# Tuning a nanobody against protein-L-isoaspartate O-methyltransferase

The target is protein-L-isoaspartate O-methyltransferase from Actinomycetota: MPRTMEGLARLIARERVAPWIVDAFRAVDRADFAPVGGRERAYRDRPIGLPQAQTTSQPSLIARMVDACAIEPGDHVLEVGTGYGFQTAILGRRATTVVSVERVEELAGAASNNLERAGVANVTVVRGDGWLGVREEAPFDAIIVSAAASEIPQALVEQLREERRLVIPLRGVSDDAVYVFEKVAGQLASGRLLTPARFVPLVPPAGW

The starting nanobody, numbered sequentially like the target: EVQLVESGGGLVQAGGSLRLSCVASGIITSNHVMAWYRQPPGNERDWVATIYKSSTFYADSVKGRFTVSRDNAKNTLYLQMNSLEPEDTATYYCWDVSRQIWGQGTLVTVSS

This is the structural model for those sequences.
Amino acid sequence: MPRTMEGLARLIARERVAPWIVDAFRAVDRADFAPVGGRERAYRDRPIGLPQAQTTSQPSLIARMVDACAIEPGDHVLEVGTGYGFQTAILGRRATTVVSVERVEELAGAASNNLERAGVANVTVVRGDGWLGVREEAPFDAIIVSAAASEIPQALVEQLREERRLVIPLRGVSDDAVYVFEKVAGQLASGRLLTPARFVPLVPPAGW
Amino acid sequence: EVQLVESGGGLVQAGGSLRLSCVASGIITSNHVMAWYRQPPGNERDWVATIYKSSTFYADSVKGRFTVSRDNAKNTLYLQMNSLEPEDTATYYCWDVSRQIWGQGTLVTVSS
Repeated sequence: MPRTMEGLARLIARERVAPWIVDAFRAVDRADFAPVGGRERAYRDRPIGLPQAQTTSQPSLIARMVDACAIEPGDHVLEVGTGYGFQTAILGRRATTVVSVERVEELAGAASNNLERAGVANVTVVRGDGWLGVREEAPFDAIIVSAAASEIPQALVEQLREERRLVIPLRGVSDDAVYVFEKVAGQLASGRLLTPARFVPLVPPAGW
Repeated sequence: EVQLVESGGGLVQAGGSLRLSCVASGIITSNHVMAWYRQPPGNERDWVATIYKSSTFYADSVKGRFTVSRDNAKNTLYLQMNSLEPEDTATYYCWDVSRQIWGQGTLVTVSS
């Protein structure tokens, strides 16, 4: 188990992800995005518990999901589920802009503070229902979702740019699984299974 | 080891309809991402339709003519093909995205 930031970055390098992601793990200190009780575990490749029964994802899973988004410089990215902002900061190392939506006010506030202290200036944390995306900022060059959806949110499909990717966990039989979809002619083409993984649920708005 | 078996292909005149079935040897649940693909003679496989629970998506060339559905009690995925055109001639495959397995295919020939 890694115990240092560099050790974690070396573990991430073994995931065969794009080099910029490994560089981002060397530049973004996960301890800066952990709760006080979780900072000693920041460099382990494991989830960390957050308030309100939330969790931050395992770093190697973050790396694989971010890699699957195929982010290029100049991209405008939507993240659904900010948490404490670690993945947000990773995305910010590549994308021109990141819009990150968090439903839980305590987490959105903590993420904004963490990102500000870390000097991450190209991100905006929005308090809201991620199921609806952020229409006024659409379209997005990539959408990454960090909560398991029981349906594919139509708003996210609409807000995704053509030929670009949605990375989303979907509710499974025994476990959730992360899928990568590409938008083709206004529709999601067949998905690709990225990996089984467990996530907190993506809660739809009232009345859905 | 789940196997997928397509059926319902055959020869049909332009303007006709066919319903394809894909039966799994294991359990197909509403939680599986399933898709239909087709491979025209001498060409690569093309995506046709995707289904996850109530969400369905269609290639532009088939939208409005084809409908994907499933019956989880029968472990069966369906593709209803209406207003068939000669360009729909292909071997049709089901794809279980969740398990990453293909069926063996069923041939559809649409004559003019």

Every structure and outcome here is a model's prediction, and no binding was measured.

## CDR2 and the stretch from target Q187 to S190

The first mutant combines T50F and F57W in CDR2. T50 hydrogen-bonds to the backbone of target S190, while F57 rests against target I152, V157, Q187 and L188. Predicted affinity decreases sharply, and the model cannot place the nanobody reliably. Either larger side chain could be crowding the interface.

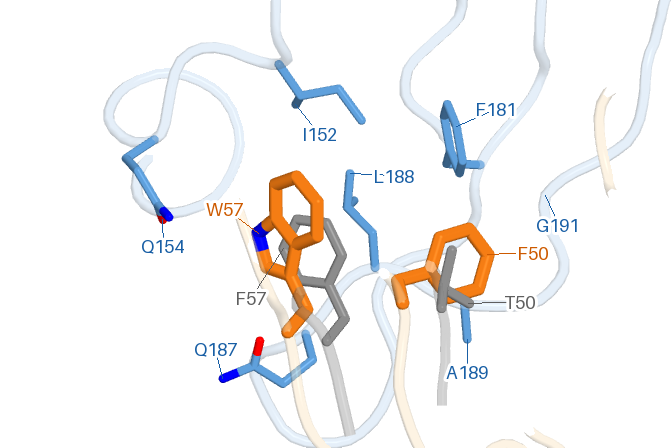
T50F and F57W near target I152, F181 and L188, with old side chains in gray, new ones in orange and target residues in blue. In every panel, a dashed line is a polar contact in that particular model; a bond that most other predictions lack is treated as absent in the text.

Y58A shrinks a CDR2 residue whose backbone hydrogen-bonds to target Q187. The result is a large decrease in predicted affinity and an uncertain binding mode. Alanine has the same backbone groups, so the contact alone doesn't explain this; a larger side chain may help hold the strand in place.

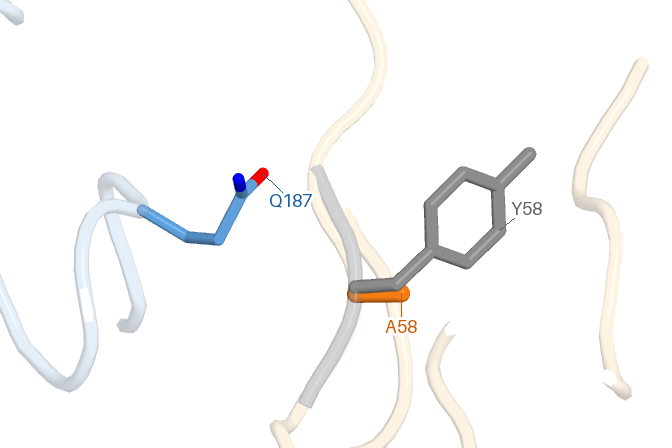
Y58A beside target Q187.

## The CDR3 edge

W95R replaces a tryptophan at the base of CDR3 that only grazes target S190. Predicted affinity decreases steeply. The arginine just brushes target G191, and such faint contacts say little. Perhaps the tryptophan supports the nanobody's own structure.

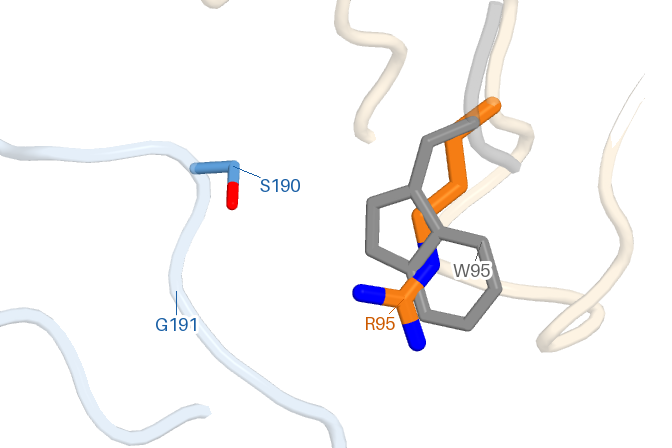
W95R with target S190 and G191.

Q100E adds a negative charge to a CDR3 residue lying against target L193. Predicted affinity increases, and this mutant becomes the template. The glutamate keeps the same contact, so any explanation is tentative, but its charge may suit a stretch that includes target R192.

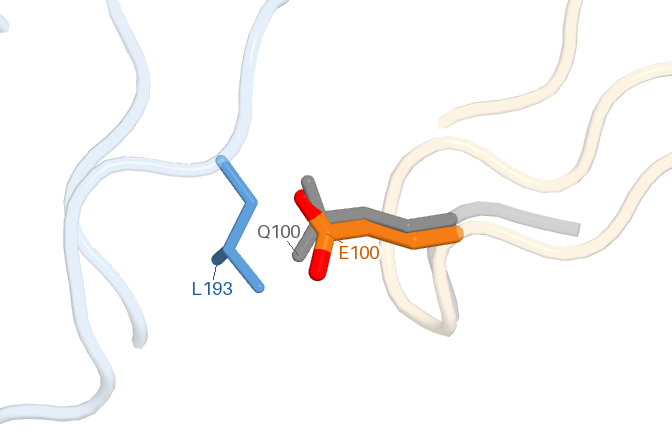
Q100E next to target L193.

E100I then offers target L193 a hydrophobic neighbor in place of the glutamate. Here predicted affinity decreases greatly, with no dependable complex. Despite the nearby leucine, this position seems to prefer a polar side chain.

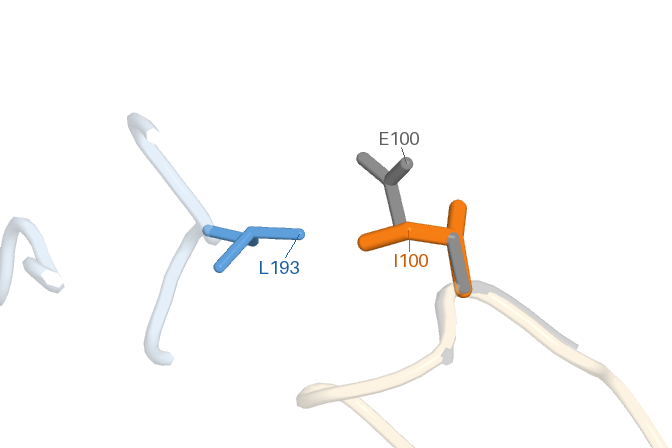
E100I near target L193, overlaid on the template's pose.

## The hydrophobic contacts

Y52E and F57L remove two rings from CDR2. Y52 lies against target S150, E151, I152 and L170 and hydrogen-bonds to the backbone of target R171; F57 covers the patch around target I152 and L188. Predicted affinity decreases sharply, leaving the orientation unresolved. Lost packing could be responsible, as could a new negative charge beside target E151.

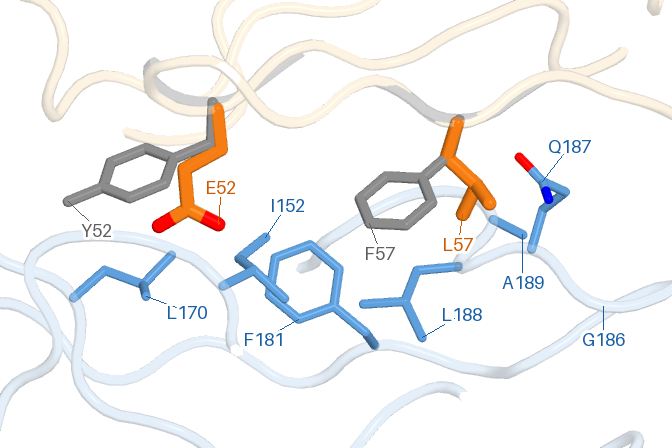
Y52E and F57L near target I152, L170 and L188, overlaid on the template's pose.

The next mutant carries V33A and Y58V. V33, in CDR1, nestles against target Y179 and F181, and Y58 makes its backbone bond to target Q187. A large decrease in predicted affinity follows, without a trustworthy pose. Alanine may leave a gap beside the two target rings, though position 58 is also sensitive.

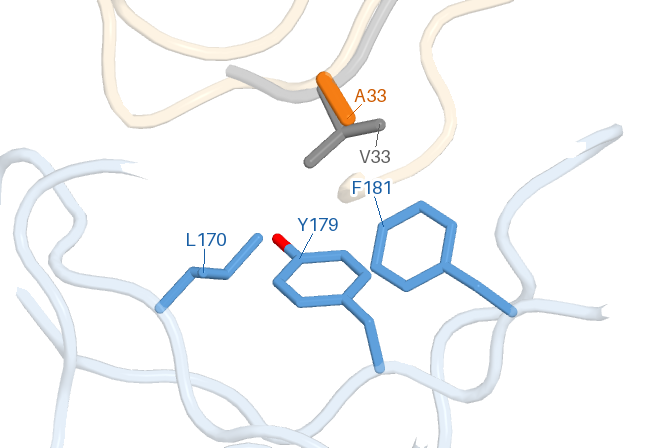
V33A near target L170, Y179 and F181, overlaid on the template's pose.

F57N and V97Q make two hydrophobic residues polar. F57 meets the patch around target I152, and V97, in CDR3, leans on target Y179 and R192. Predicted affinity decreases heavily, and the model finds no convincing fit. Burying an amide without hydrogen-bond partners is costly, which could apply at either site.

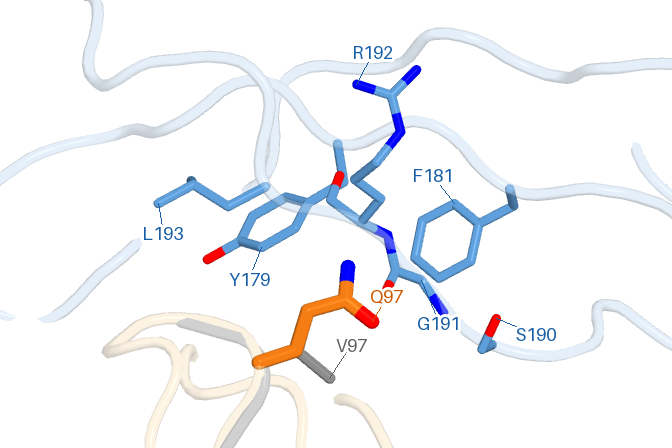
V97Q near target Y179, R192 and L193, overlaid on the template's pose.

## CDR2 and its neighboring loops

T50S removes one methyl group from a residue that, in this template, only skims target L188, A189 and S190. Predicted affinity decreases dramatically, and the pose becomes unreliable. Those light contacts don't account for it, but threonine's branching may steady the CDR2 strand.

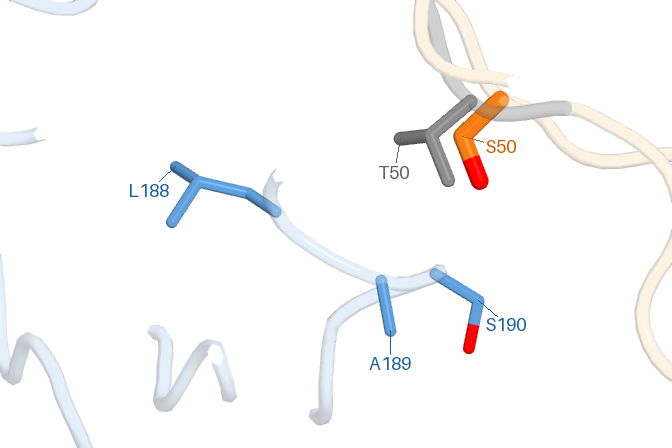
T50S with target L188, A189 and S190.

Y52F and S54R come together. Y52 supplies its ring and the hydrogen bond to target R171, while S54 bonds to target E151 through both backbone and side chain. Predicted affinity increases, making this the new template. F52 gives up the hydrogen bond but keeps the packing, and R54 retains the backbone bond while forming a salt bridge with target E151. Elsewhere, nanobody S98 settles against target Y179, and nanobody E100 leaves target L193. The salt bridge is a plausible cause, although neither substitution is tested alone.

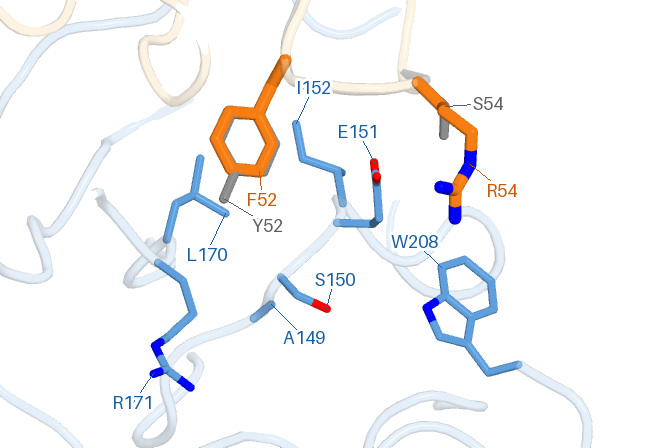
Y52F and S54R with target E151, I152, L170 and R171.

F52Y and R54D restore the hydroxyl on the ring facing target I152 and L170, and reverse the charge paired with target E151. Predicted affinity decreases sharply, with no credible binding mode. Earlier templates accommodate tyrosine, which points to the aspartate, probably repelled by target E151.

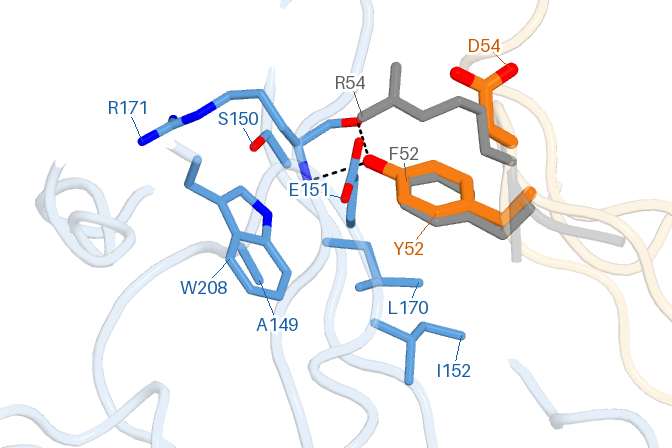
F52Y and R54D with target E151, I152, L170 and R171.

F57L returns, now with V97H. F57 still covers the patch around target I152, and V97 touches target Y179, S190 and R192. The decrease in predicted affinity is large, and the placement is uncertain. Leucine may cover too little surface, or histidine may fit the valine's space poorly.

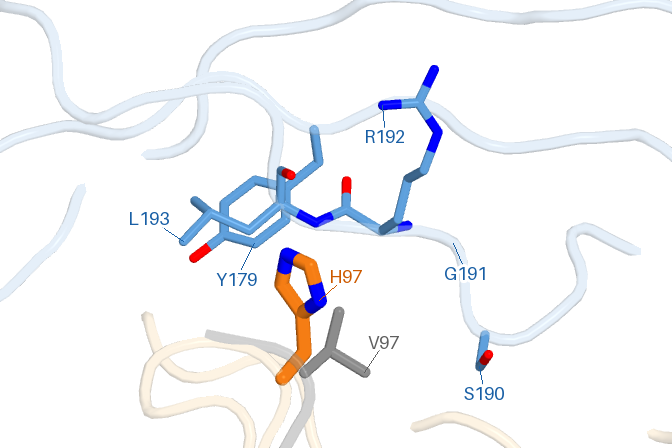
V97H near target Y179, S190 and R192, overlaid on the template's pose.

N31G and K53R alter CDR1 and CDR2. N31 rests on target G172 and V173; K53 hydrogen-bonds to the backbone of target S150 and lies against target E151. Predicted affinity increases, and both substitutions enter the template. G31 makes only faint contact, but R53 bonds to the backbone of target S150, R171 and G172, and nanobody S55 gains a backbone bond to target E151. Arginine's broad, donor-rich tip probably helps tie two target loops together, and glycine may give it room.

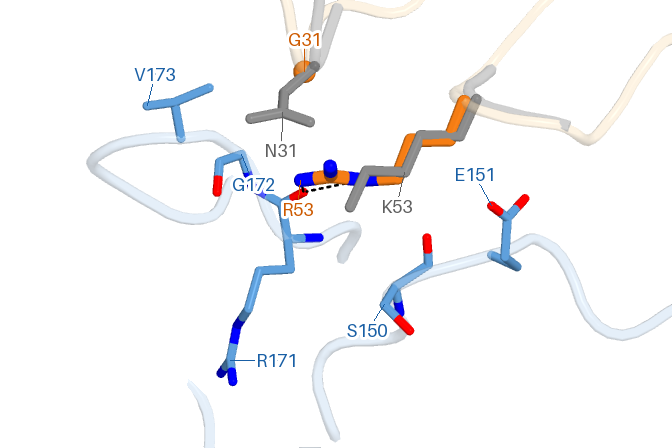
N31G and K53R with target S150, E151, R171 and G172.

## Around target L170, V173 and Y179

F52A and S98R change the ring against target I152 and L170 and the CDR3 serine that hydrogen-bonds to target Y179. Predicted affinity decreases steeply, and no reliable complex emerges. Alanine could leave a cavity, while arginine may be too bulky for the serine's spot.

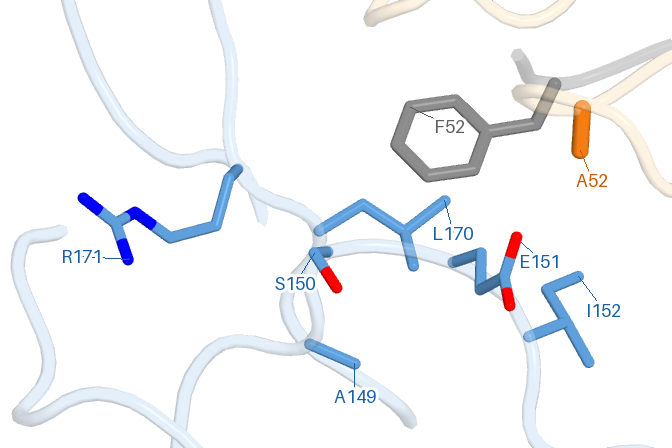
F52A with target E151, I152 and L170.

S30D joins V33A in CDR1. S30 hardly reaches target V173, whereas V33 sits against target Y179 and F181. Again predicted affinity decreases greatly, with the pose in doubt. Both mutants containing V33A fare badly, which suggests that the valine's bulk matters, though each carries another substitution.

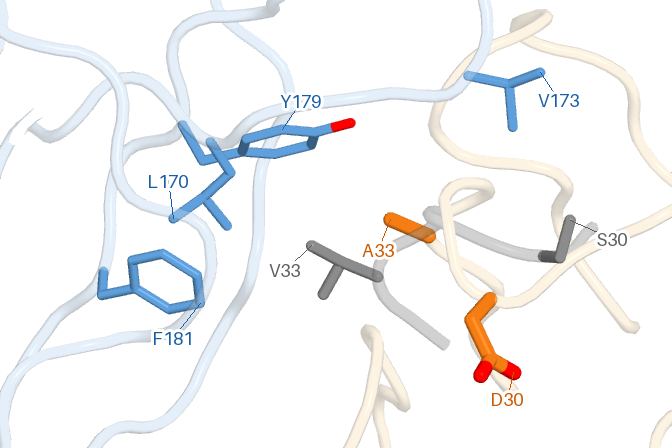
S30D and V33A with target V173, Y179 and F181.

S30Y and Y58L enlarge the residue grazing target V173 and replace the one whose backbone bonds to target Q187. Predicted affinity is essentially unchanged, so the template stays. Y30 remains peripheral, and L58 keeps the backbone bond. Position 58 apparently needs no ring, and leucine may supply bulk that alanine lacks.

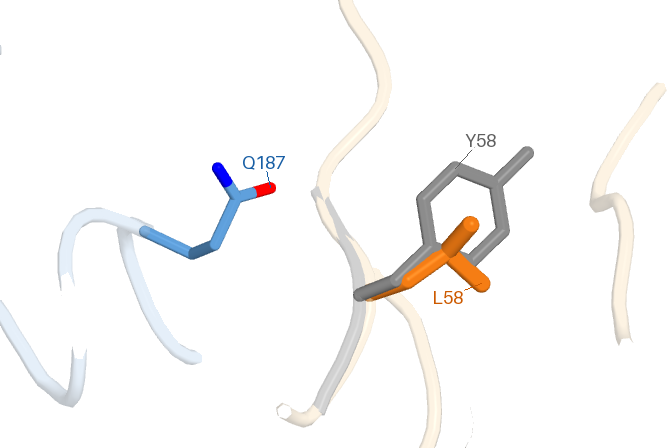
Y58L beside target Q187.

## The polar and aromatic contacts near target E151

R53N and S55N put two asparagines into CDR2. R53 bonds to the backbone of target S150, R171 and G172, and S55 bonds to target E151 and I152. Predicted affinity decreases sharply. N53 keeps only the bond to target S150, and N55 only that to target I152. Nanobody R54 loses its backbone bond, and nanobody V33 and F57 lose some packing, although E100 regains its contact with target L193. The thinner hydrogen-bond network probably loosens the wider interface.

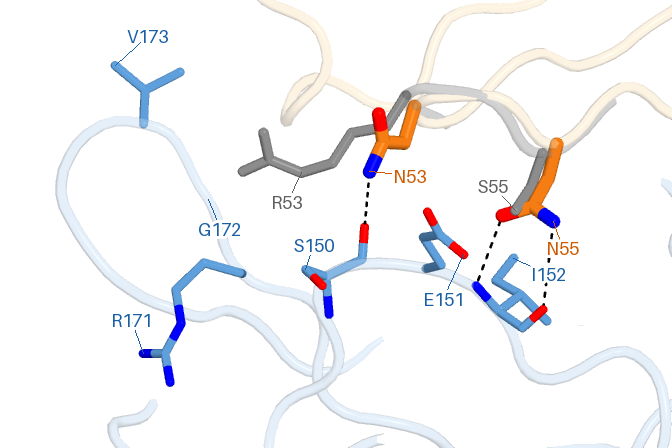
R53N and S55N with target S150, E151, I152, R171 and G172.

F52M and S98D replace the ring against target I152 and L170 and the serine bonded to target Y179. Predicted affinity decreases by a wide margin, and the model settles on no clear pose. Flexible methionine may pack less well than a flat ring, or the aspartate's charge may be poorly accommodated.

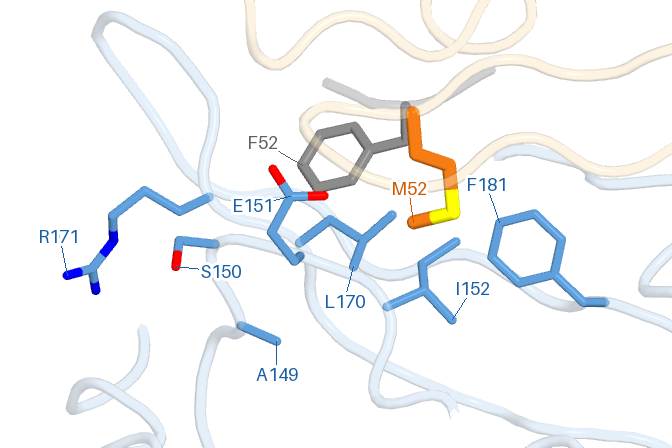
F52M near target I152, L170 and F181, overlaid on the template's pose.

## What this target wants

The best design carries N31G, Y52F, K53R, S54R and Q100E. Its interface is modelled with confidence, and its predicted affinity is far above that of the starting nanobody.

Its sequence: EVQLVESGGGLVQAGGSLRLSCVASGIITSGHVMAWYRQPPGNERDWVATIFRRSTFYADSVKGRFTVSRDNAKNTLYLQMNSLEPEDTATYYCWDVSREIWGQGTLVTVSS

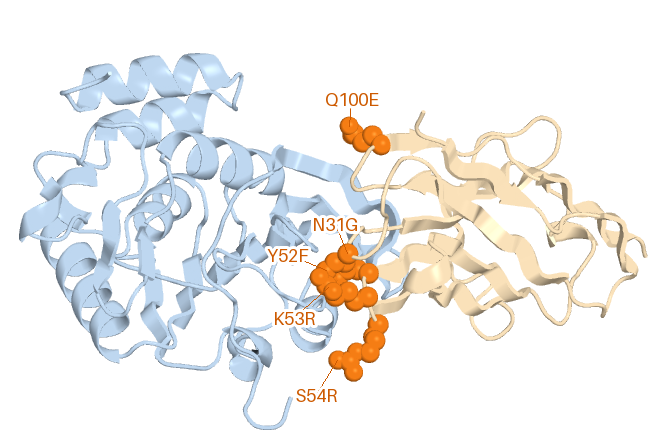
The final complex, with the target in pale blue, the nanobody in pale orange and side chains that differ from the start as orange spheres.

The predictions favor an interface led by CDR2. Around target E151, that means arginine at nanobody position 53 to reach backbone groups, arginine at 54 for a salt bridge, and a small hydrogen-bonding serine at 55. Beside these, they favor phenylalanines at 52 and 57, covering target I152, L170 and L188, with framework W47 also against target L188.

At target Y179, the favored partners are compact: valines at nanobody positions 33 and 97 and serine at 98. These preferences, like those for the rings, rest on paired substitutions and are less certain individually.

Lightly touching positions matter too. The predictions favor keeping nanobody T50 and W95, glutamate at 100, and tyrosine or leucine at 58. They argue against acidic residues facing target E151, shrinking or adding polarity to the hydrophobic contacts, and making position 100 hydrophobic just because a target leucine lies nearby.